Biochemist: The target is a Streptomyces antitoxin of the YwqK family, and the binder is a nanobody, numbered sequentially along its chain rather than by an antibody scheme.

Target: MRRIDIDDPDVEVDFDHRLLHHGEPFTGEAEEYLAGHRVSLVTYQDGYKNGPFREWFKSGALRAEGTMRMGFVSGEFTRWHENGTLAKKTVNSPDDRTPLAAFEWDEEGRPTRSWERGHAQG

Starting design: EVQLVESGGGVVQPGGSLRLSCAASGFDVDFTDMYWYRQAAGIERELIASIGFLNSKYYVDSVKGRFTISRDNSENTMYLQMNSLRAEDTGLYYCTAPVIEYDGSGYSRIDYWGQGTLVTVSS

Here is the predicted structure of the unmutated complex.
């Protein structure tokens, strides 16, 4: 799979919000660096954000991962605190791109919020 | 609470520069497309630039080459660098973002707007 830097001078976005590289819709992975550290890696297809993504803290610790679909986070989304403990997890509906379930934790791993659609069986 | 707060507006001569900021709270700017709109007196708001999750950037033709949108994830802030300003750039500049919120019965997408920051380009 092709991999480019999002800040490459040959990378641009057209009026339809498609990512272009050398004037062509890009398919592959685009990465972003901040002060020499990779902070994101995201999958594109035919110029659209579509497929897996990951994001890191500058320390190299994983910050987030999930799947993009038509510019929105879709499916399962996970975020971590910088110390590596889970911070948030959502399961997003593929049809309306809204959460079916959401869970949050503090830096010690203690649950702080949870909700699931249909949990109460009403 | 989701908030968007614009700043950096002011009065500038034609050909001058300004840098606008949109400070976000209550959501992560990294996962949300964000937009700059402007509104001149007597005119509907118009989109001028947008930045996506991967720093994909779109500009309308009237600002292309003069304005630069950017984002700093560590400060949860979007920026608009405006160079070569013209009188027709005068207006109230708004940032906006669609945010997913839970309302007790389900999740929905809500568009949030800042209050605007005034840019005046005059000789």
């Amino acid at each position: 799979m092709r991999r480019i830097d999002i800040d490459d001078p040959d990378v641009e976005v057209d009026f339809d919000h498609r990512l272009l590289h050398h004037g062509e819709p890009f398919t592959g992975e685009a990465e972003e660096y901040l002060a020499g550290h990779r902070v994101s890696l995201v999958t594109y297809q035919d110029g659209y954000k579509n497929g897996p993504f990951r994001e890191w803290f500058k320390s190299g610790a994983l910050r987030a991962e999930g799947t993009m679909r038509m510019g929105f986070v879709s499916g399962e989304f996970t975020r971590w605190h910088e110390n590596g403990t889970l911070a948030k997890k959502t399961v997003n509906s593929p049809d309306d791109r809204t959460p079916l379930a959401a869970f949050e934790w503090d830096e010690e791993g203690r649950p702080t919020r949870s909700w699931e659609r249909g949990h109460a069986q009403g | 609470e989701v908030q968007l707060v614009e700043s950096g507006g002011g009065v500038v001569q034609p050909g001058g520069s300004l840098r606008l900021s949109c400070a976000a709270s209550g959501f992560d700017v990294d996962f949300t497309d964000m937009y700059w709109y402007r509104q001149a007196a007597g005119i509907e708001r118009e989109l001028i630039a947008s930045i996506g999750f991967l720093n994909s950037k779109y500009y309308v033709d009237s600002v292309k080459g003069r304005f630069t949108i950017s984002r700093d994830n560590s400060e949860n802030t979007m920026y608009l660098q405006m160079n070569s300003l013209r009188a027709e750039d005068t207006g109230l500049y708004y940032c906006t973002a669609p945010v997913i919120e839970y309302d007790g019965s389900g999740y929905s997408r809500i568009d949030y707007w800042g209050q605007g920051t005034l840019v005046t380009v005059s000789s």

How does this design sit on the target?

Structural biologist: It has no reliable predicted placement. All the structures and binding effects here are computed, not measured.

Biochemist: Does Y107L, in CDR3, give the binder better affinity?

Structural biologist: Y107 has no contacts we can trust, and predicted affinity is about equal with leucine. The placement stays uncertain, so we keep the starting design.

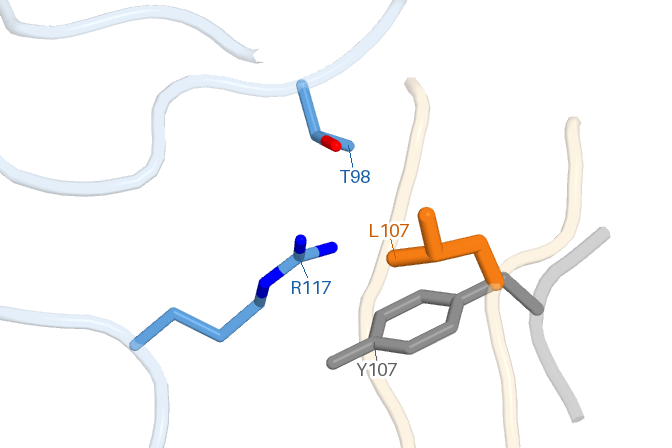
Y107L near target T98 and R117, with the old binder laid onto the new pose; the old side chain is gray, the new orange and target residues blue. Each close-up shows one of several predicted models, with close polar atoms joined by dashes; the description keeps to bonds found in a majority of the models.

Biochemist: Will the target be bound less tightly after K57R+G106D, in CDR2 and CDR3?

Structural biologist: Neither original residue has an assignable partner. The prediction is tighter binding, and both mutations carry forward. R57 forms a salt bridge with target E32, while D106 makes no consistent contact. Arginine's broad charged group may suit E32 better than lysine does, but the two effects aren't separated.

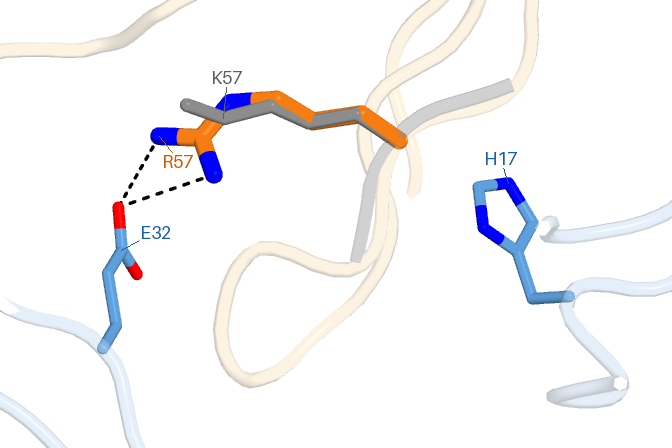
K57R near target H17 and E32, with the old binder laid onto the new pose.

Biochemist: Tell me what F53M+Y58F, both in CDR2, does to affinity.

Structural biologist: Binder F53 lies against target M68 and V73, its backbone hydrogen-bonded to target K49, and Y58 rests on target V13, D14 and F15. The pair raises predicted affinity and joins the best design so far. M53 keeps the backbone bond and meets target M68 and F72; F58 retains target D14 and F15. Flexible methionine may fit this nonpolar patch better, though either mutation could be responsible.

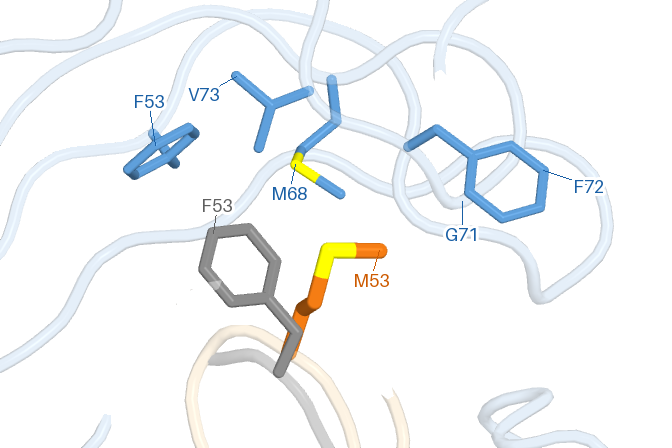
Binder F53M near target M68, F72 and V73.

Biochemist: Sort D28Y, in CDR1: stronger binder, weaker binder or no change.

Structural biologist: D28 forms a salt bridge with target K88. The mutant is predicted to be a much weaker binder, with no dependable placement. Neutral tyrosine cannot replace that charge pairing, which probably explains the loss.

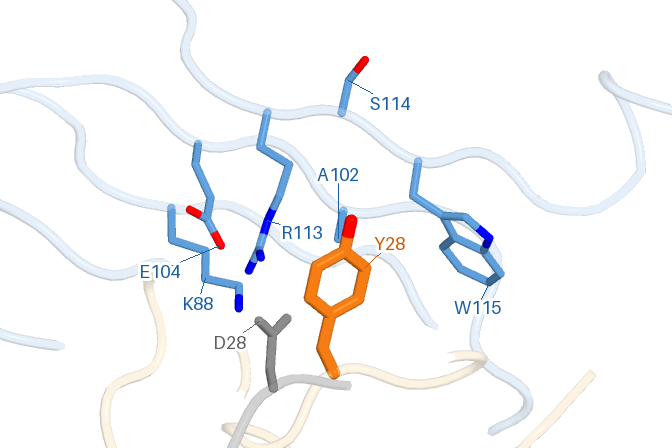
D28Y near target K88, E104 and W115.

Biochemist: Does D28R improve on the best design so far?

Structural biologist: It replaces the same partner of target K88, and predicted affinity is far poorer. No convincing pose emerges, plausibly because arginine brings positive charge toward a lysine.

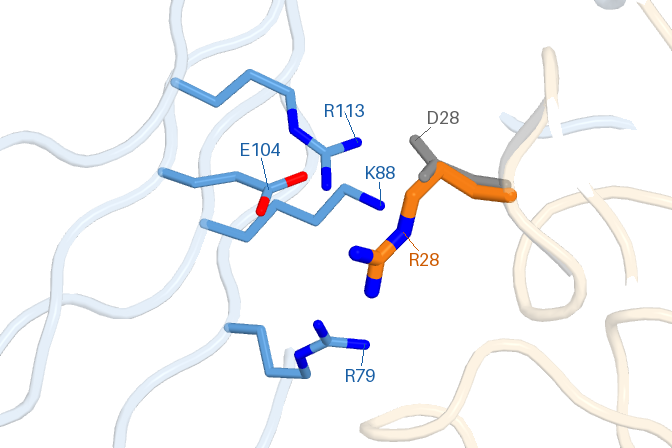
D28R laid onto the earlier pose, near target R79, K88 and R113.

Biochemist: Will binding be looser after F31S+F58L?

Structural biologist: F31, in CDR1, contacts target V73, F77 and T90, while F58 covers target D14 and F15. Yes, far looser in the prediction, and the new contacts are unresolved. Removing both rings probably sacrifices nonpolar packing, but I can't apportion the damage.

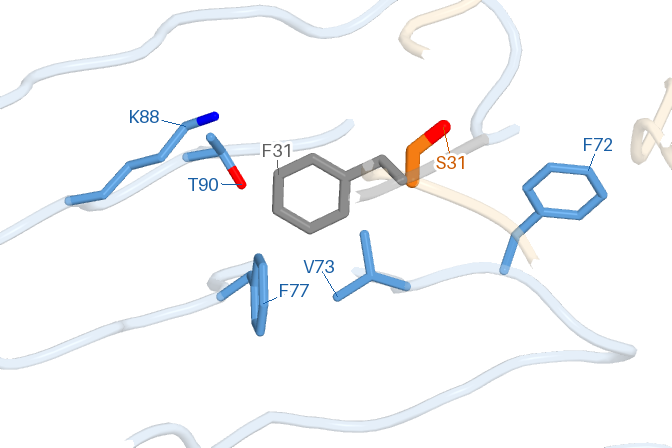
F31S near target V73, F77 and T90.

Biochemist: What does R57F do to affinity?

Structural biologist: In the best design so far, R57 only grazes target V13, H17 and E32. The mutation lowers predicted affinity. F57 still brushes target V13 and H17 but loses E32, although binder Y107 gains contact with target D96. Even a loosely held positive charge may be useful near that glutamate.

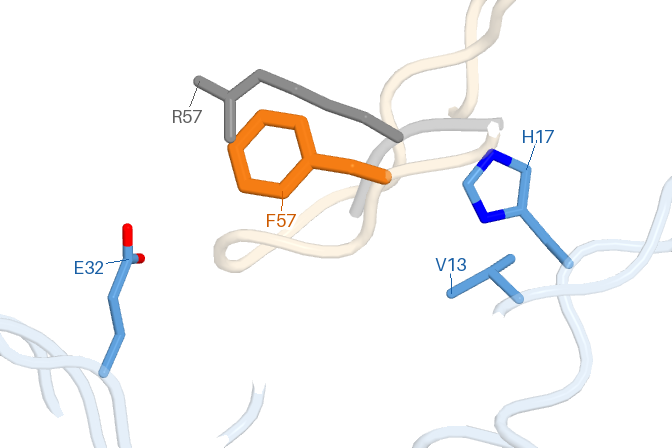
R57F near target V13, H17 and E32.

Biochemist: Is M53F+R57K stronger, weaker or unchanged?

Structural biologist: M53 contacts target K49, M68 and F72, and R57 skims target V13, H17 and E32. Restoring both starting residues gives a much weaker predicted binder with no settled pose. Evidently F58 and D106 aren't enough without at least one of M53 and R57.

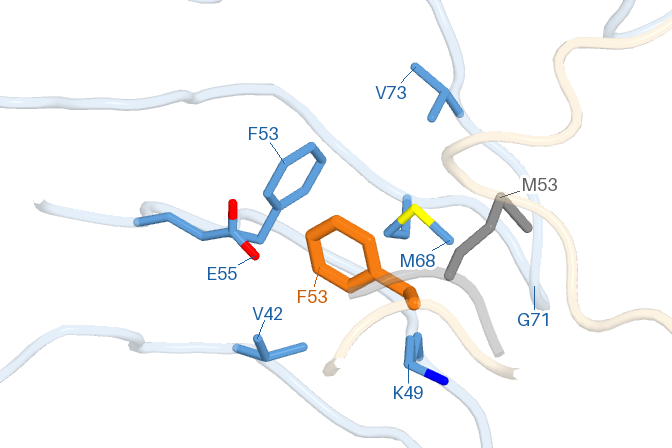
Binder M53F near target K49, M68 and V73.

Biochemist: Does G52K, in CDR2, give better affinity?

Structural biologist: The G52 backbone hydrogen-bonds to target H17. No, computed affinity is far poorer, and the binder can't be placed reliably. A long side chain may crowd a spot where glycine lets the loop approach closely.

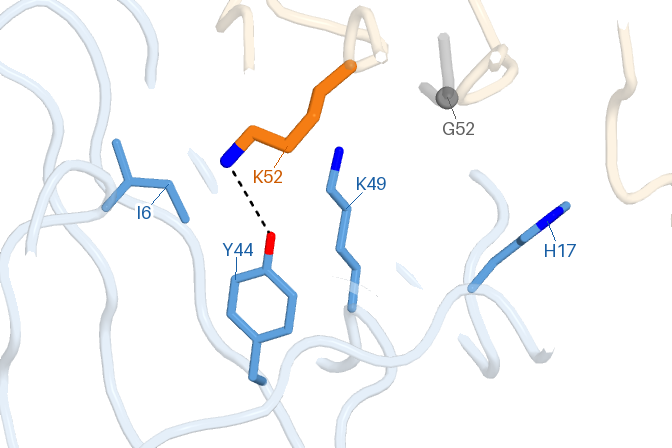
G52K near target H17, Y44 and K49.

Biochemist: Will the target be held less tightly after D28K?

Structural biologist: Again the starting point is aspartate paired with target K88. Yes, far less tightly by prediction, with no trustworthy pose. Tyrosine, arginine and lysine all fare badly, suggesting that losing the aspartate matters even without charge reversal.

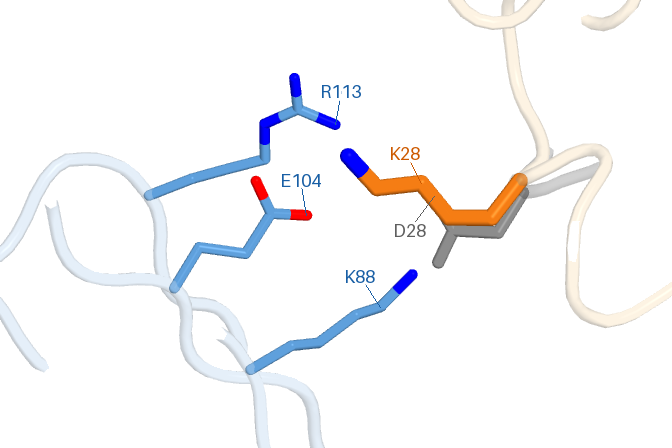
D28K laid onto the earlier pose, near target K88, E104 and R113.

Biochemist: Tell me what F31Y does.

Structural biologist: F31 sits against target V73, F77 and T90. Adding the hydroxyl lowers predicted affinity. Y31 keeps target V73 and F77 but loses T90, and it makes no hydrogen bond to the target. In this pose, the polar group may lack a partner to repay its burial.

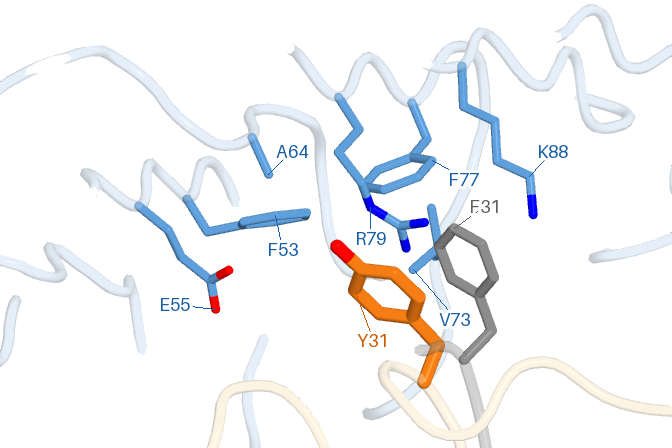
F31Y near target E55, V73 and F77.

Biochemist: Which bin takes G52I+F58Y: stronger, weaker or no change?

Structural biologist: G52 bonds to target H17 through its backbone, and F58 leans on target D14 and F15. Weaker, as modelled. The binder adopts a different pose, with I52 against target I6 and Y58 hydrogen-bonded to that residue's backbone. Bulk at position 52 may force a less favorable arrangement, though the tyrosine could contribute.

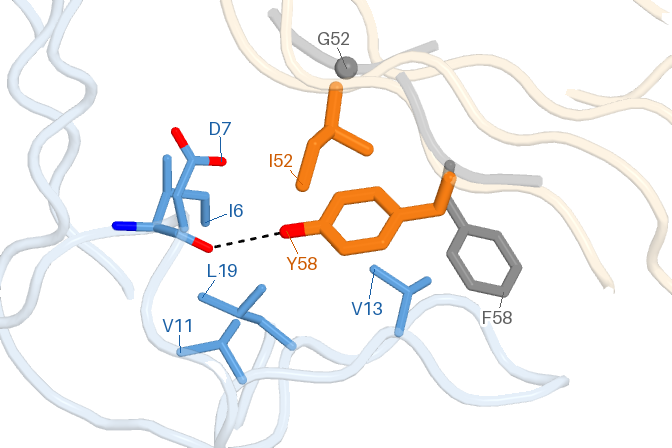
G52I+F58Y near target I6 and V13, with the old binder laid onto the new pose.

Biochemist: Does D103S, in CDR3, give better affinity than the best design so far?

Structural biologist: D103 has no persistent target contact. Yes, predicted affinity is better, and serine is kept. S103 only brushes target W115, but the pose shifts: binder D30 gains a salt bridge with target R63, F58 reaches target V13, and Y102 meets target P99, while F31 leaves target V73. The benefit therefore seems indirect, arising from how the loops settle.

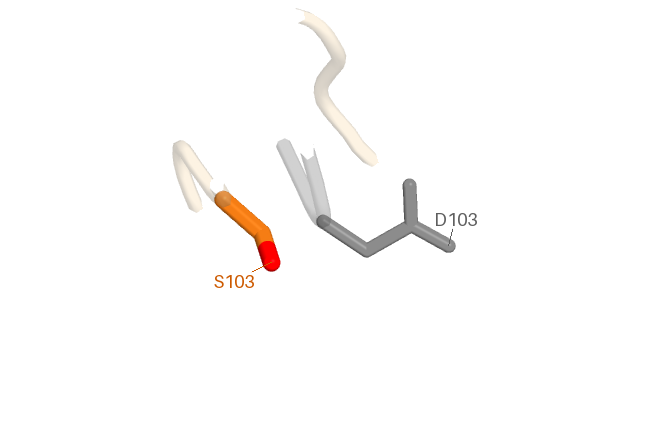
D103S with the old binder laid onto the new pose and no target residue close enough to draw.

Biochemist: Will F31Y+S105N loosen binding?

Structural biologist: F31 now contacts target F53 and F77. S105, in CDR3, touches target G118 and H119, with a backbone-to-backbone hydrogen bond to G118. No, predicted binding is tighter, and both mutations carry forward.

Y31 hydrogen-bonds to target E55 and nestles among target R63, A64, F77 and R79. N105 keeps the backbone bond. Binder M53 also gains target V73 and F77, and D106 forms a salt bridge with target R117. The shifted pose may give the tyrosine hydroxyl the partner it previously lacked, but asparagine's share isn't isolated.

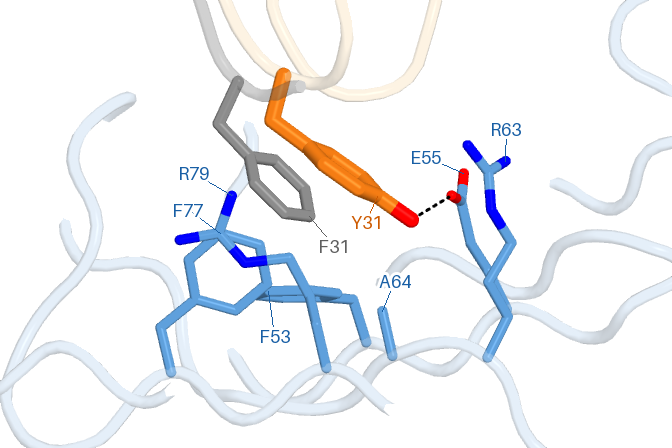
F31Y near target E55, R63, F77 and R79.

Biochemist: Tell me how L54Y+S103L affects affinity.

Structural biologist: L54, in CDR2, is surrounded by target V42, K49, F53, E55 and M68, whereas S103 just reaches target W115. The pair sharply lowers predicted affinity and leaves the pose undetermined. Tyrosine may overfill leucine's pocket, or L103 may disturb CDR3.

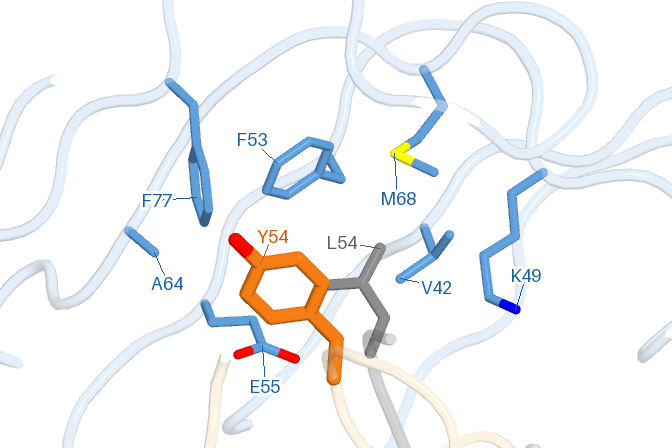
L54Y laid onto the earlier pose, near target V42, F53 and M68.

Biochemist: How would you sort L54I+Y102F?

Structural biologist: L54 fills that same pocket, and Y102, in CDR3, lies against target P99, A102 and W115. It is a much weaker predicted binder, without a credible placement. Both changes look conservative, but isoleucine branches nearer the backbone and phenylalanine lacks the hydroxyl. The contacts don't reveal which matters.

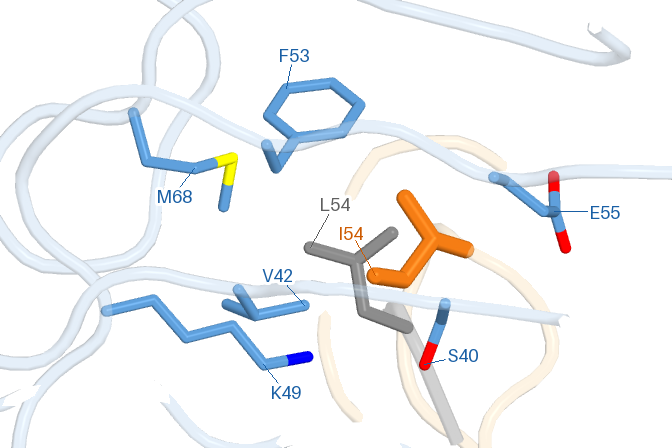
L54I near target V42, K49, F53 and M68.

Biochemist: Does G52L+R57T give better affinity?

Structural biologist: G52 now lightly touches target H17, and R57 grazes target V13, H17 and E32. No, expected affinity is far poorer, with no clear pose. Crowding at 52 and lost charge at 57 would both fit the earlier mutants.

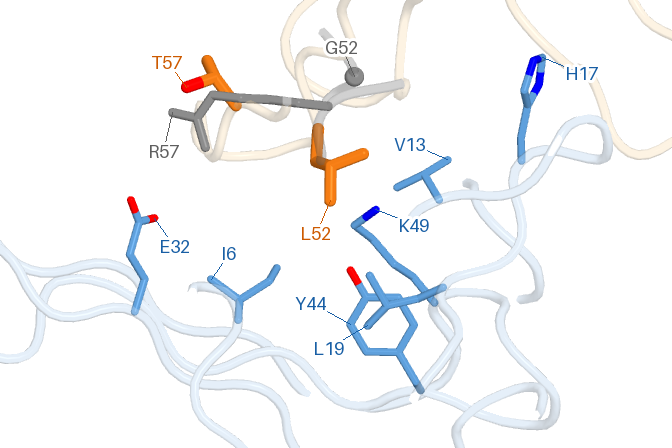
G52L+R57T near target V13, H17 and E32.

Biochemist: Which design ranks highest overall?

Structural biologist: The one carrying F31Y+F53M+K57R+Y58F+D103S+S105N+G106D. It has a confidently modelled interface and far better predicted binding than the start.

Its sequence: EVQLVESGGGVVQPGGSLRLSCAASGFDVDYTDMYWYRQAAGIERELIASIGMLNSRFYVDSVKGRFTISRDNSENTMYLQMNSLRAEDTGLYYCTAPVIEYSGNDYSRIDYWGQGTLVTVSS

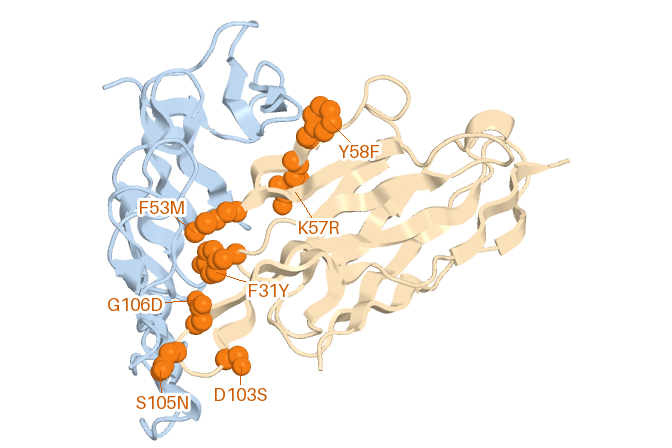
The whole final complex, with the target pale blue, the binder pale orange and side chains that differ from the start as orange spheres.

Biochemist: What does this target want from a binder?

Structural biologist: In CDR1, the predictions favor aspartate at 28 facing target K88, supported by D30 facing target R63. They favor an aromatic ring at 31, apparently tyrosine when its hydroxyl can reach target E55.

In CDR2, they favor glycine at 52, methionine and leucine at 53 and 54 against the patch around target M68, arginine at 57 near target E32, and phenylalanine at 58 beside target F15. Binder S50 and S56 hydrogen-bond to target H17, though neither is varied here.

In CDR3, the favored design sets Y102 and Y107 against target P99 and W115, has a small serine at 103, and pairs D106 with target R117. The backbone from 104 to 106 hydrogen-bonds to target W115 and G118.

The predictions argue against removing the acid at 28, adding bulk at 52 or giving up arginine at 57. On evidence from paired mutations only, they also discourage stripping the rings from 31 and 58, or making even modest changes at 54 and 102.